Biochemist: The target is an ArsR family transcriptional regulator from Bacillota: MASDIWVMQAEIFKAVGHPTRVRIVESLRDGERCVCEIMAELELEQSNVSQHLAVLKKAGILGSRKDGMKMMYWVRQDAAFRMLDHAREILLQQAHERLELLNQ

The starting binder is a nanobody: DVQLQESGGGSVQAGGSLTLSCTASGLDNGLRFMGWYRQAPGKERELIATITNDGFIKYKDSVQGRFIITRDNTGDNTKSTVTLQMNRLKPEDTAVYYCNTARVATLRQTWGQGTRVTVSS

Predicted structure:
Amino acid sequence: MASDIWVMQAEIFKAVGHPTRVRIVESLRDGERCVCEIMAELELEQSNVSQHLAVLKKAGILGSRKDGMKMMYWVRQDAAFRMLDHAREILLQQAHERLELLNQ
Amino acid sequence: DVQLQESGGGSVQAGGSLTLSCTASGLDNGLRFMGWYRQAPGKERELIATITNDGFIKYKDSVQGRFIITRDNTGDNTKSTVTLQMNRLKPEDTAVYYCNTARVATLRQTWGQGTRVTVSS
Repeated sequence: MASDIWVMQAEIFKAVGHPTRVRIVESLRDGERCVCEIMAELELEQSNVSQHLAVLKKAGILGSRKDGMKMMYWVRQDAAFRMLDHAREILLQQAHERLELLNQ
Repeated sequence: DVQLQESGGGSVQAGGSLTLSCTASGLDNGLRFMGWYRQAPGKERELIATITNDGFIKYKDSVQGRFIITRDNTGDNTKSTVTLQMNRLKPEDTAVYYCNTARVATLRQTWGQGTRVTVSS
């Protein structure tokens, strides 16, 4: 089971399955950013952001490159954004169903 | 406090069109539904169309393809206007139409006062 496609898929979900990592990926929709920009937008400390960036990079979600004294990050495949979009759609459909029941 | 102001109701002949408008003020940045319910005489209130501030849209089957919900944010995150374009109206669309907004996370709601739509044969 260790090289099973289901295990590999689960590792992708585990990598994005944290509120901070969702926020990081969402912040990169408009293109690459340095760690400083991500920290500022999310209002988080560098050590926290760097820890989550490492998780996302290890899973292959993010790429990184050095640009002078800055580390730049971007989302490697647009599929990561679509995965978050689908998760949001599930949430919104569930919330819509609850709203309908409340207002019957 | 969230405030809703509705407009656009009235009378129209079958096959005609009307546009309803709902302006919400006092909003925060949270994800929310905005949309329209209607209640015909002697009937239960029904949710007919919703849109979220990130663009998720859902229609009741009976209005799908005839009604179009749109949202216009003018850069002020505390305000939003939602428009319901109602086309090919039928007598069974006759109802009081209510604007509603609900926070997605809590389902806390605000209701409009309602606007009457009458579709005559």

Where does it sit?

Structural biologist: Along a helical stretch of the target, from R88 to N103. Numbering is sequential along each chain, with no antibody scheme. The structures and outcomes here are computed predictions, plausible but unverified by measurement.

Biochemist: Call the best design so far the template. The first candidate has F to Y at position 33 and V to L at 104. Binder F33, in CDR1, packs against target A95, H96 and L99, and V104, in CDR3, against L92. How does the favourability of binding change?

Structural biologist: It is predicted to fall sharply. No reliable pose emerges. Both substitutions add bulk and may crowd the helix, but either could be responsible.

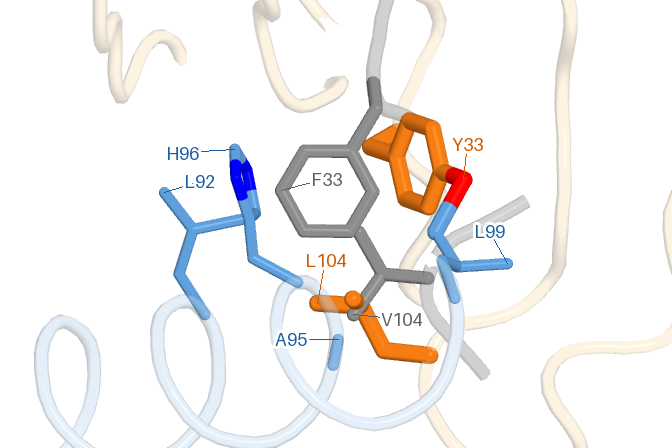
F to Y at 33 and V to L at 104 beside target L92, A95, H96 and L99, with old side chains gray, new ones orange and target residues blue. These views use one predicted model apiece and draw its polar contacts as dashes; the text goes by what most predictions agree on, which may be fewer bonds.

Biochemist: Next are L to F at position 31, F to W at 56 and Q to V at 109. Binder L31 touches target L92, F56 in CDR2 touches L92 and Q93, and Q109 touches L99 and hydrogen-bonds to N103. Would this bind any differently?

Structural biologist: Yes, far more weakly in the prediction, with no dependable placement. Valine cannot make glutamine's side-chain hydrogen bond, which may contribute.

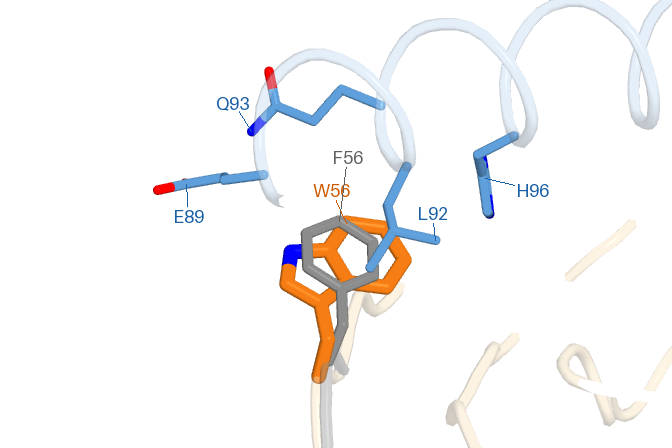
F to W at 56, overlaid on the template's pose, near target E89, L92, Q93 and H96.

Biochemist: Take F to W at position 33, F to Y at 56 and L to R at 107. Both phenylalanines lie on the helix, and binder L107 rests on target R98 and L99. Does this candidate lose affinity?

Structural biologist: Yes, a large loss is predicted, and its position is uncertain. Arginine beside target R98 could be repelled, or tryptophan may be too big at 33.

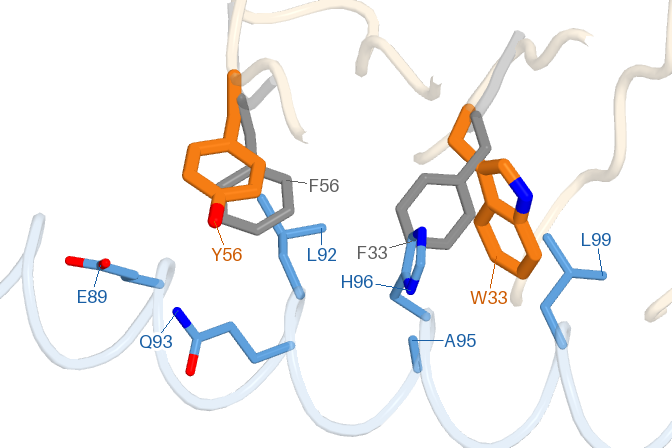
F to W at 33 and F to Y at 56, overlaid on the template's pose, near target L92, Q93, H96 and L99.

Biochemist: What about T to K at position 50 with F to W at 56? Binder T50, in CDR2, touches and hydrogen-bonds to target H96, while F56 covers L92 and Q93. Would I regret ordering it?

Structural biologist: No, predicted binding improves, and this becomes the template. K50 keeps the hydrogen bond and adds a salt bridge to target E100, while W56 extends its packing to H96. Binder Y37 gains packing and a hydrogen bond with E100, though Y37 and W111 stop packing on target N103, and L47 leaves H96. Charge pairing and a broader ring plausibly both help.

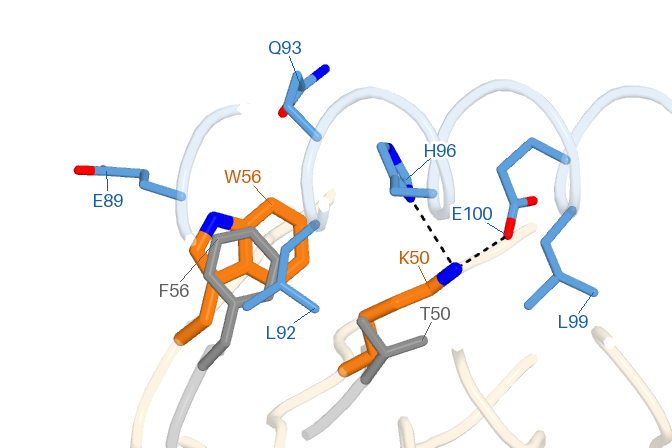
T to K at 50 and F to W at 56 with target L92, Q93, H96 and E100.

Biochemist: Now V to F at position 104, L to M at 107 and Q to I at 109. Binder V104 meets target L92, L107 meets R98, L99 and L102, and Q109 meets L99 and N103. What's the likely effect?

Structural biologist: Likely a large loss in binding. F104 adds target A95, M107 trades L102 for A95, and I109 keeps L99 but loses the hydrogen bond to N103. The extra hydrophobic contact apparently cannot make up for what goes.

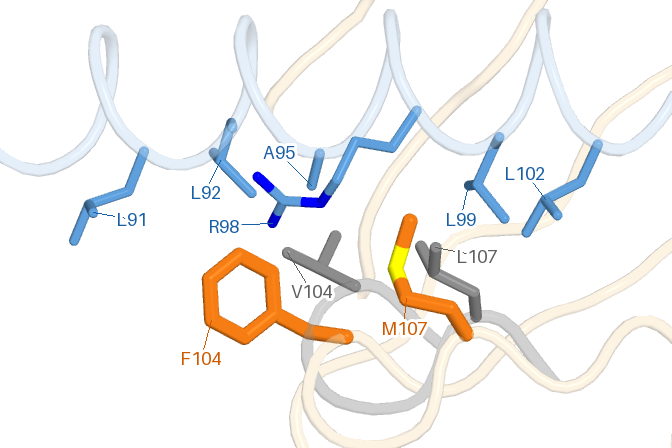
V to F at 104 and L to M at 107 against target L92, A95, R98, L99 and L102.

Biochemist: Consider K to T at position 50 and W to Y at 56. Binder K50 bonds to target H96 and E100, and W56 covers L92, Q93 and H96. Which binds more tightly, candidate or template?

Structural biologist: The template, by prediction. T50 still bonds to H96 and the earlier framework packing returns, but the salt bridge and binder Y37's contacts with E100 disappear. Y56 touches only L92. This suggests that the charge, the larger ring or both matter.

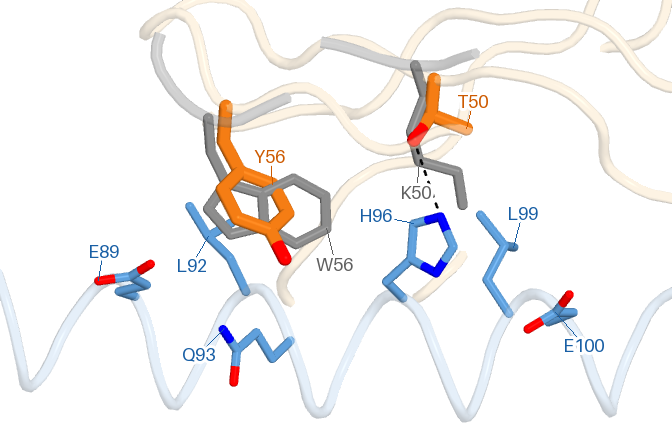
K to T at 50 and W to Y at 56 with target L92, Q93, H96 and E100.

Biochemist: Then come K to Q at position 50, the partner of target H96 and E100, and A to V at 102, which touches target L99. What happens to the favourability of binding?

Structural biologist: It drops steeply in the model, leaving no trustworthy pose. Neutral glutamine cannot form the salt bridge, and branched valine may not fit where alanine does.

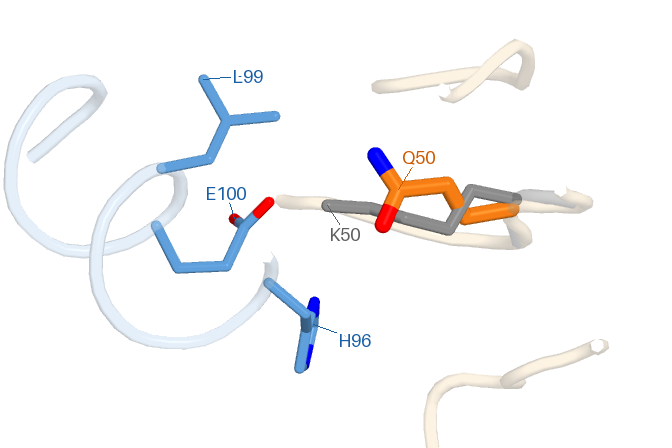
K to Q at 50, overlaid on the template's pose, near target H96, L99 and E100.

Biochemist: Try T to I at position 52, D to S at 54 and L to I at 107. In CDR2, T52 touches target L92 and D54 forms a salt bridge with R88, while L107 lies on R98, L99 and L102. Any difference in binding?

Structural biologist: Yes, it is predicted to be much weaker, with the arrangement unresolved. Serine gives up the charge and both isoleucines alter packing shapes, but their effects cannot be separated.

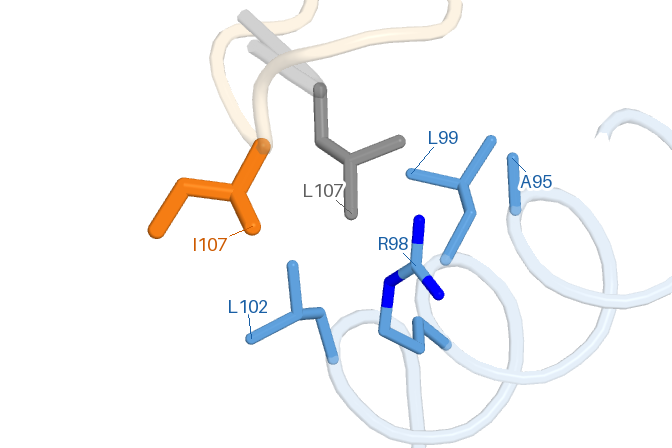
L to I at 107, overlaid on the template's pose, near target A95, R98, L99 and L102.

Biochemist: Next, K to N at position 50, T to I at 52 and Q to K at 109. The old residues contact target H96 and E100, L92, and L99 and N103, respectively. Is affinity lost?

Structural biologist: Yes, heavily, according to the prediction, and no convincing complex forms. Asparagine is too short and uncharged to stand in for lysine, though the other substitutions may also hurt.

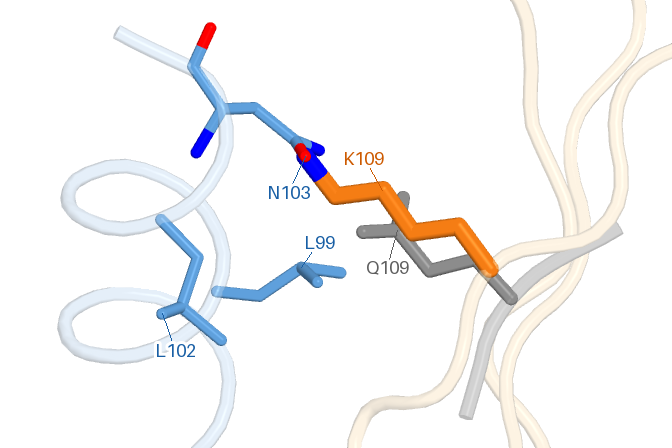
Q to K at 109, overlaid on the template's pose, near target L99, L102 and N103.

Biochemist: How about L to I at position 31, T to W at 52 and G to S at 55? Binder L31 and T52 both touch target L92, and G55 has no steady contact. Would I regret this order?

Structural biologist: No, computed binding improves, so all three enter the template. W52 packs on target R88 and L92, I31 only grazes them, and S55 stays off the target. Binder K58 gains a hydrogen bond to Q93, L107 reaches A95 and W111 regains N103, while D54 loses its salt bridge. Tryptophan's broad face may suit the arginine and leucine, but it isn't tested alone.

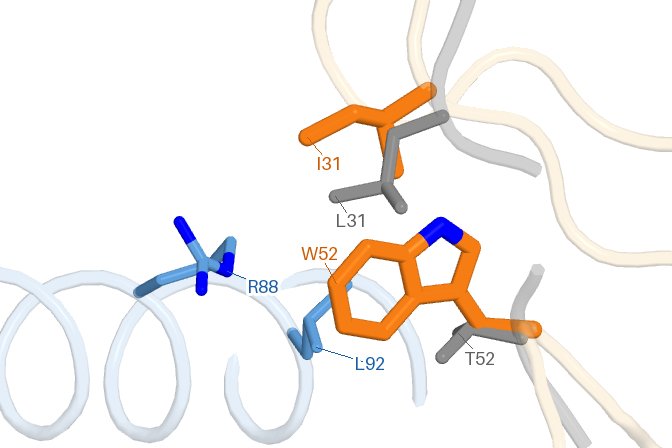
T to W at 52 and L to I at 31 beside target R88 and L92.

Biochemist: Now K to T at position 58, A to M at 102 and V to M at 104. Binder K58 bonds to target Q93 and touches H96, A102 touches L99, and V104 touches L92 and A95. What should I expect?

Structural biologist: Likely a large loss in binding, with no credible pose. Threonine probably cannot reach Q93, and the methionines may overfill the space under CDR3.

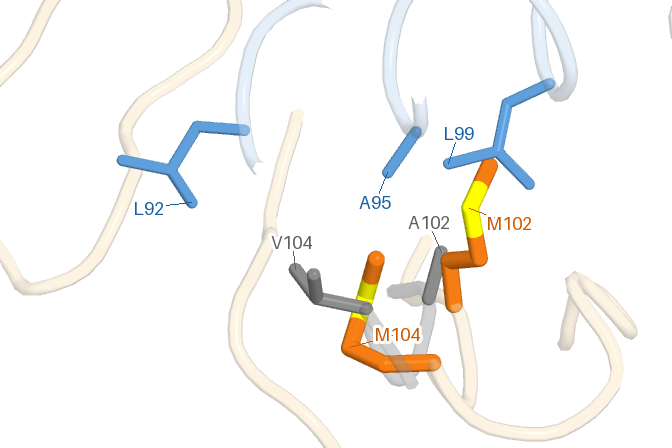
A to M at 102 and V to M at 104, overlaid on the template's pose, near target L92, A95 and L99.

Biochemist: Take N to S at position 29, in CDR1, and R to E at 108, in CDR3. Neither old residue touches the target consistently. Which binds more tightly, this or the template?

Structural biologist: The template is predicted to, by a wide margin. The candidate cannot be placed reliably. Contacts don't explain this, though loop shape or the charge reversal might.

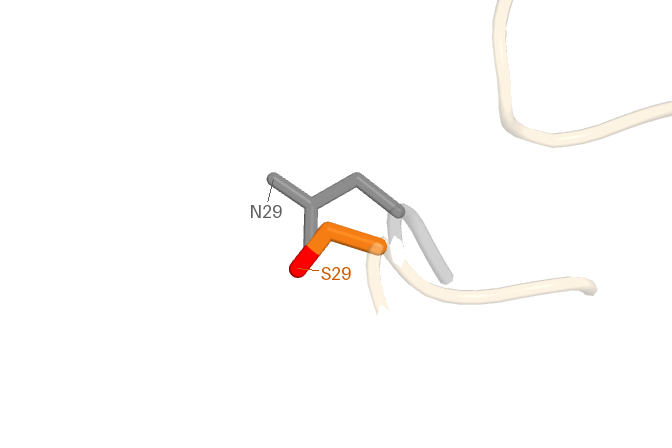
N to S at 29, overlaid on the template's pose, with no target residue close enough to draw.

Biochemist: Next are R to T at position 32, K to R at 50 and D to E at 54. Binder R32 and D54 have no steady contact, while K50 engages target H96 and E100. How does the favourability of binding respond?

Structural biologist: It rises in the prediction, and these carry into the template. R50 keeps the hydrogen bond and salt bridge, and packs on target L99 in place of H96. Binder I31 settles onto R88 and L92, and Y37 packs on N103 again. Arginine's reach may help, though T32 and E54, still without steady contacts, could act indirectly.

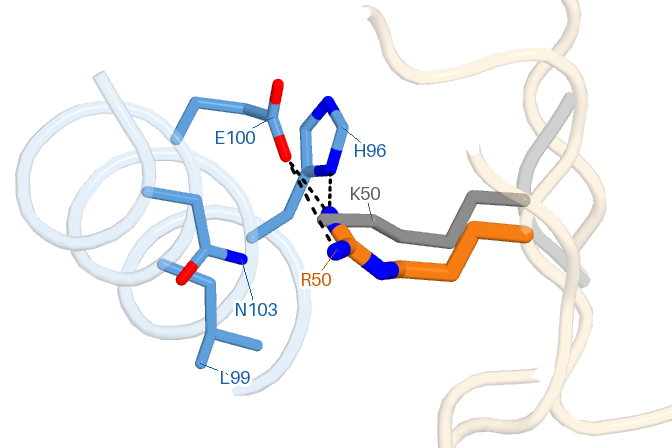
K to R at 50 among target H96, L99, E100 and N103.

Biochemist: Consider K to Y at position 58, A to K at 102 and Q to L at 109. Binder K58 and Q109 hydrogen-bond to target Q93 and N103, respectively, and A102 touches L99. Would binding differ?

Structural biologist: Yes, it is modelled as far weaker, without a settled pose. Both hydrogen bonds are at risk, and a long charged side chain at 102 probably suits L99 poorly.

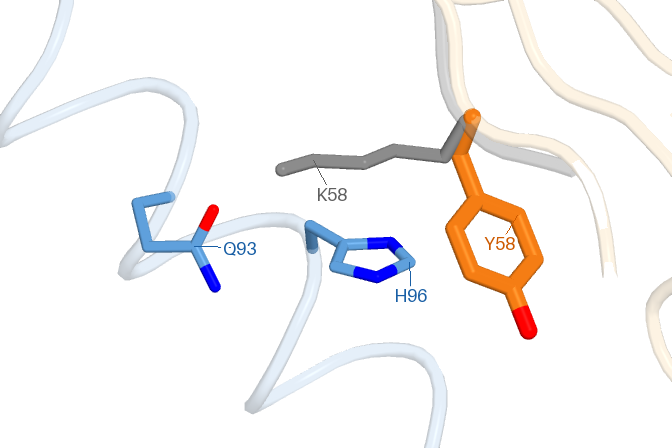
K to Y at 58, overlaid on the template's pose, near target Q93 and H96.

Biochemist: Then R to V at position 50, W to F at 52 and V to I at 104. Binder R50 contacts target H96, L99 and E100, W52 covers R88 and L92, and V104 touches L92 and A95. Does affinity suffer?

Structural biologist: Yes, the predicted loss is large. V50 merely brushes H96, F52 keeps only L92, and I104 only A95. Binder I31 loses R88 and L92, and F33 loses L99. Removing the salt bridge and shrinking the ring plausibly loosen the whole interface.

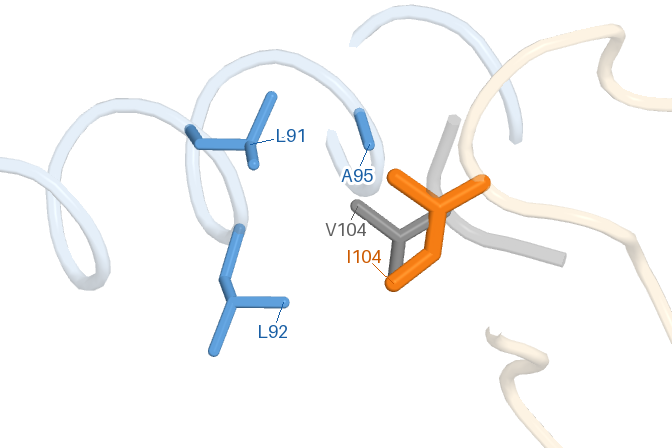
V to I at 104 beside target L91, L92 and A95.

Biochemist: What of F to L at position 33 and W to H at 56? Binder F33 spans target L92, A95, H96 and L99, while W56 packs on L92 and H96 and hydrogen-bonds to E89. Would I regret ordering this?

Structural biologist: Probably, as predicted binding worsens. L33 only skims L92, A95 and L99. H56 keeps the hydrogen bond and packs on E89 and L92 but loses H96, and binder V104 slips off L92. The smaller side chains seem to cover the helix less well.

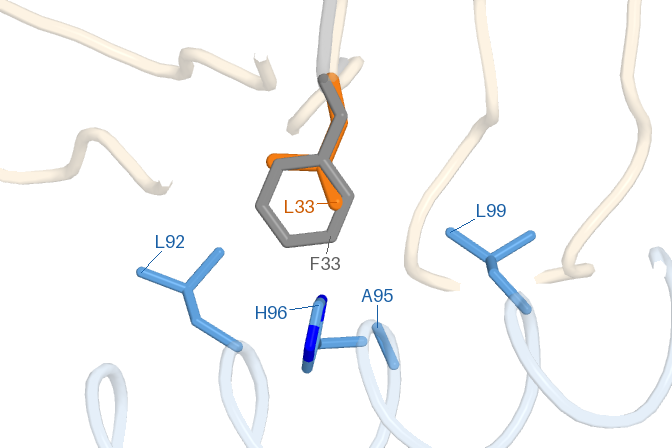
F to L at 33 beside target L92, A95, H96 and L99.

Biochemist: Take F to Y at position 33 with Q to K at 109. Binder F33 lies across the middle of the site, and Q109 touches target L99 and bonds to N103. What's the likely effect?

Structural biologist: Likely a large loss in binding, and the pose is indeterminate. A buried hydroxyl or a new charge beside L99 could be costly. Each appears in an earlier unfavourable candidate, but never alone.

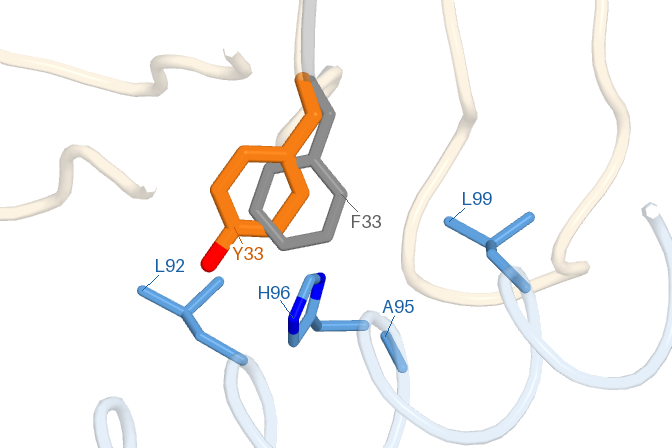
F to Y at 33, overlaid on the template's pose, near target L92, A95, H96 and L99.

Biochemist: Which design comes out best overall?

Structural biologist: The one carrying I31, T32, R50, W52, E54, S55 and W56. It is predicted to bind far better than the start, with a confidently modelled interface: DVQLQESGGGSVQAGGSLTLSCTASGLDNGITFMGWYRQAPGKERELIARIWNESWIKYKDSVQGRFIITRDNTGDNTKSTVTLQMNRLKPEDTAVYYCNTARVATLRQTWGQGTRVTVSS

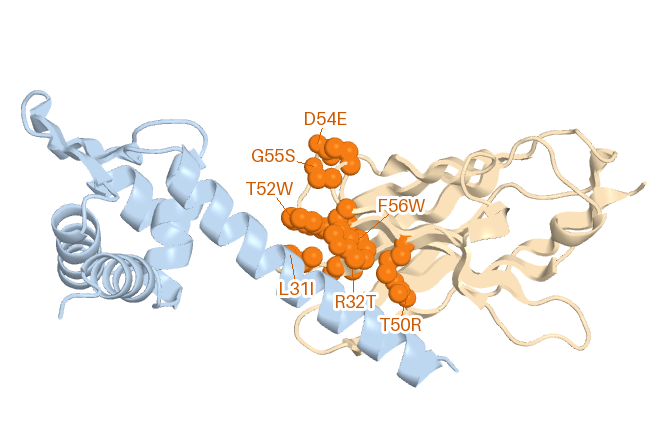
The final complex, with the target pale blue, the binder pale orange and side chains that differ from the start as orange spheres.

Biochemist: So what does this target want from a binder?

Structural biologist: The predictions favor hydrophobic cover over target L92, A95 and L99, from binder F33 in the centre, I31, tryptophans at 52 and 56, and A102, V104 and L107 in CDR3. They favor a long, positive side chain at 50 to engage target H96 and E100. Hydrogen bonds border this patch: binder W56 to E89, K58 to Q93, Y37 to E100 and N103, and Q109 to N103.

They disfavor neutral residues at 50, smaller rings at 52 and 56, extra bulk at 102 and 104, and replacing binder F33, K58, L107 or Q109. Even positions away from the target, such as 29 and 108, deserve care. Because every candidate combines substitutions, each single-position preference remains an inference.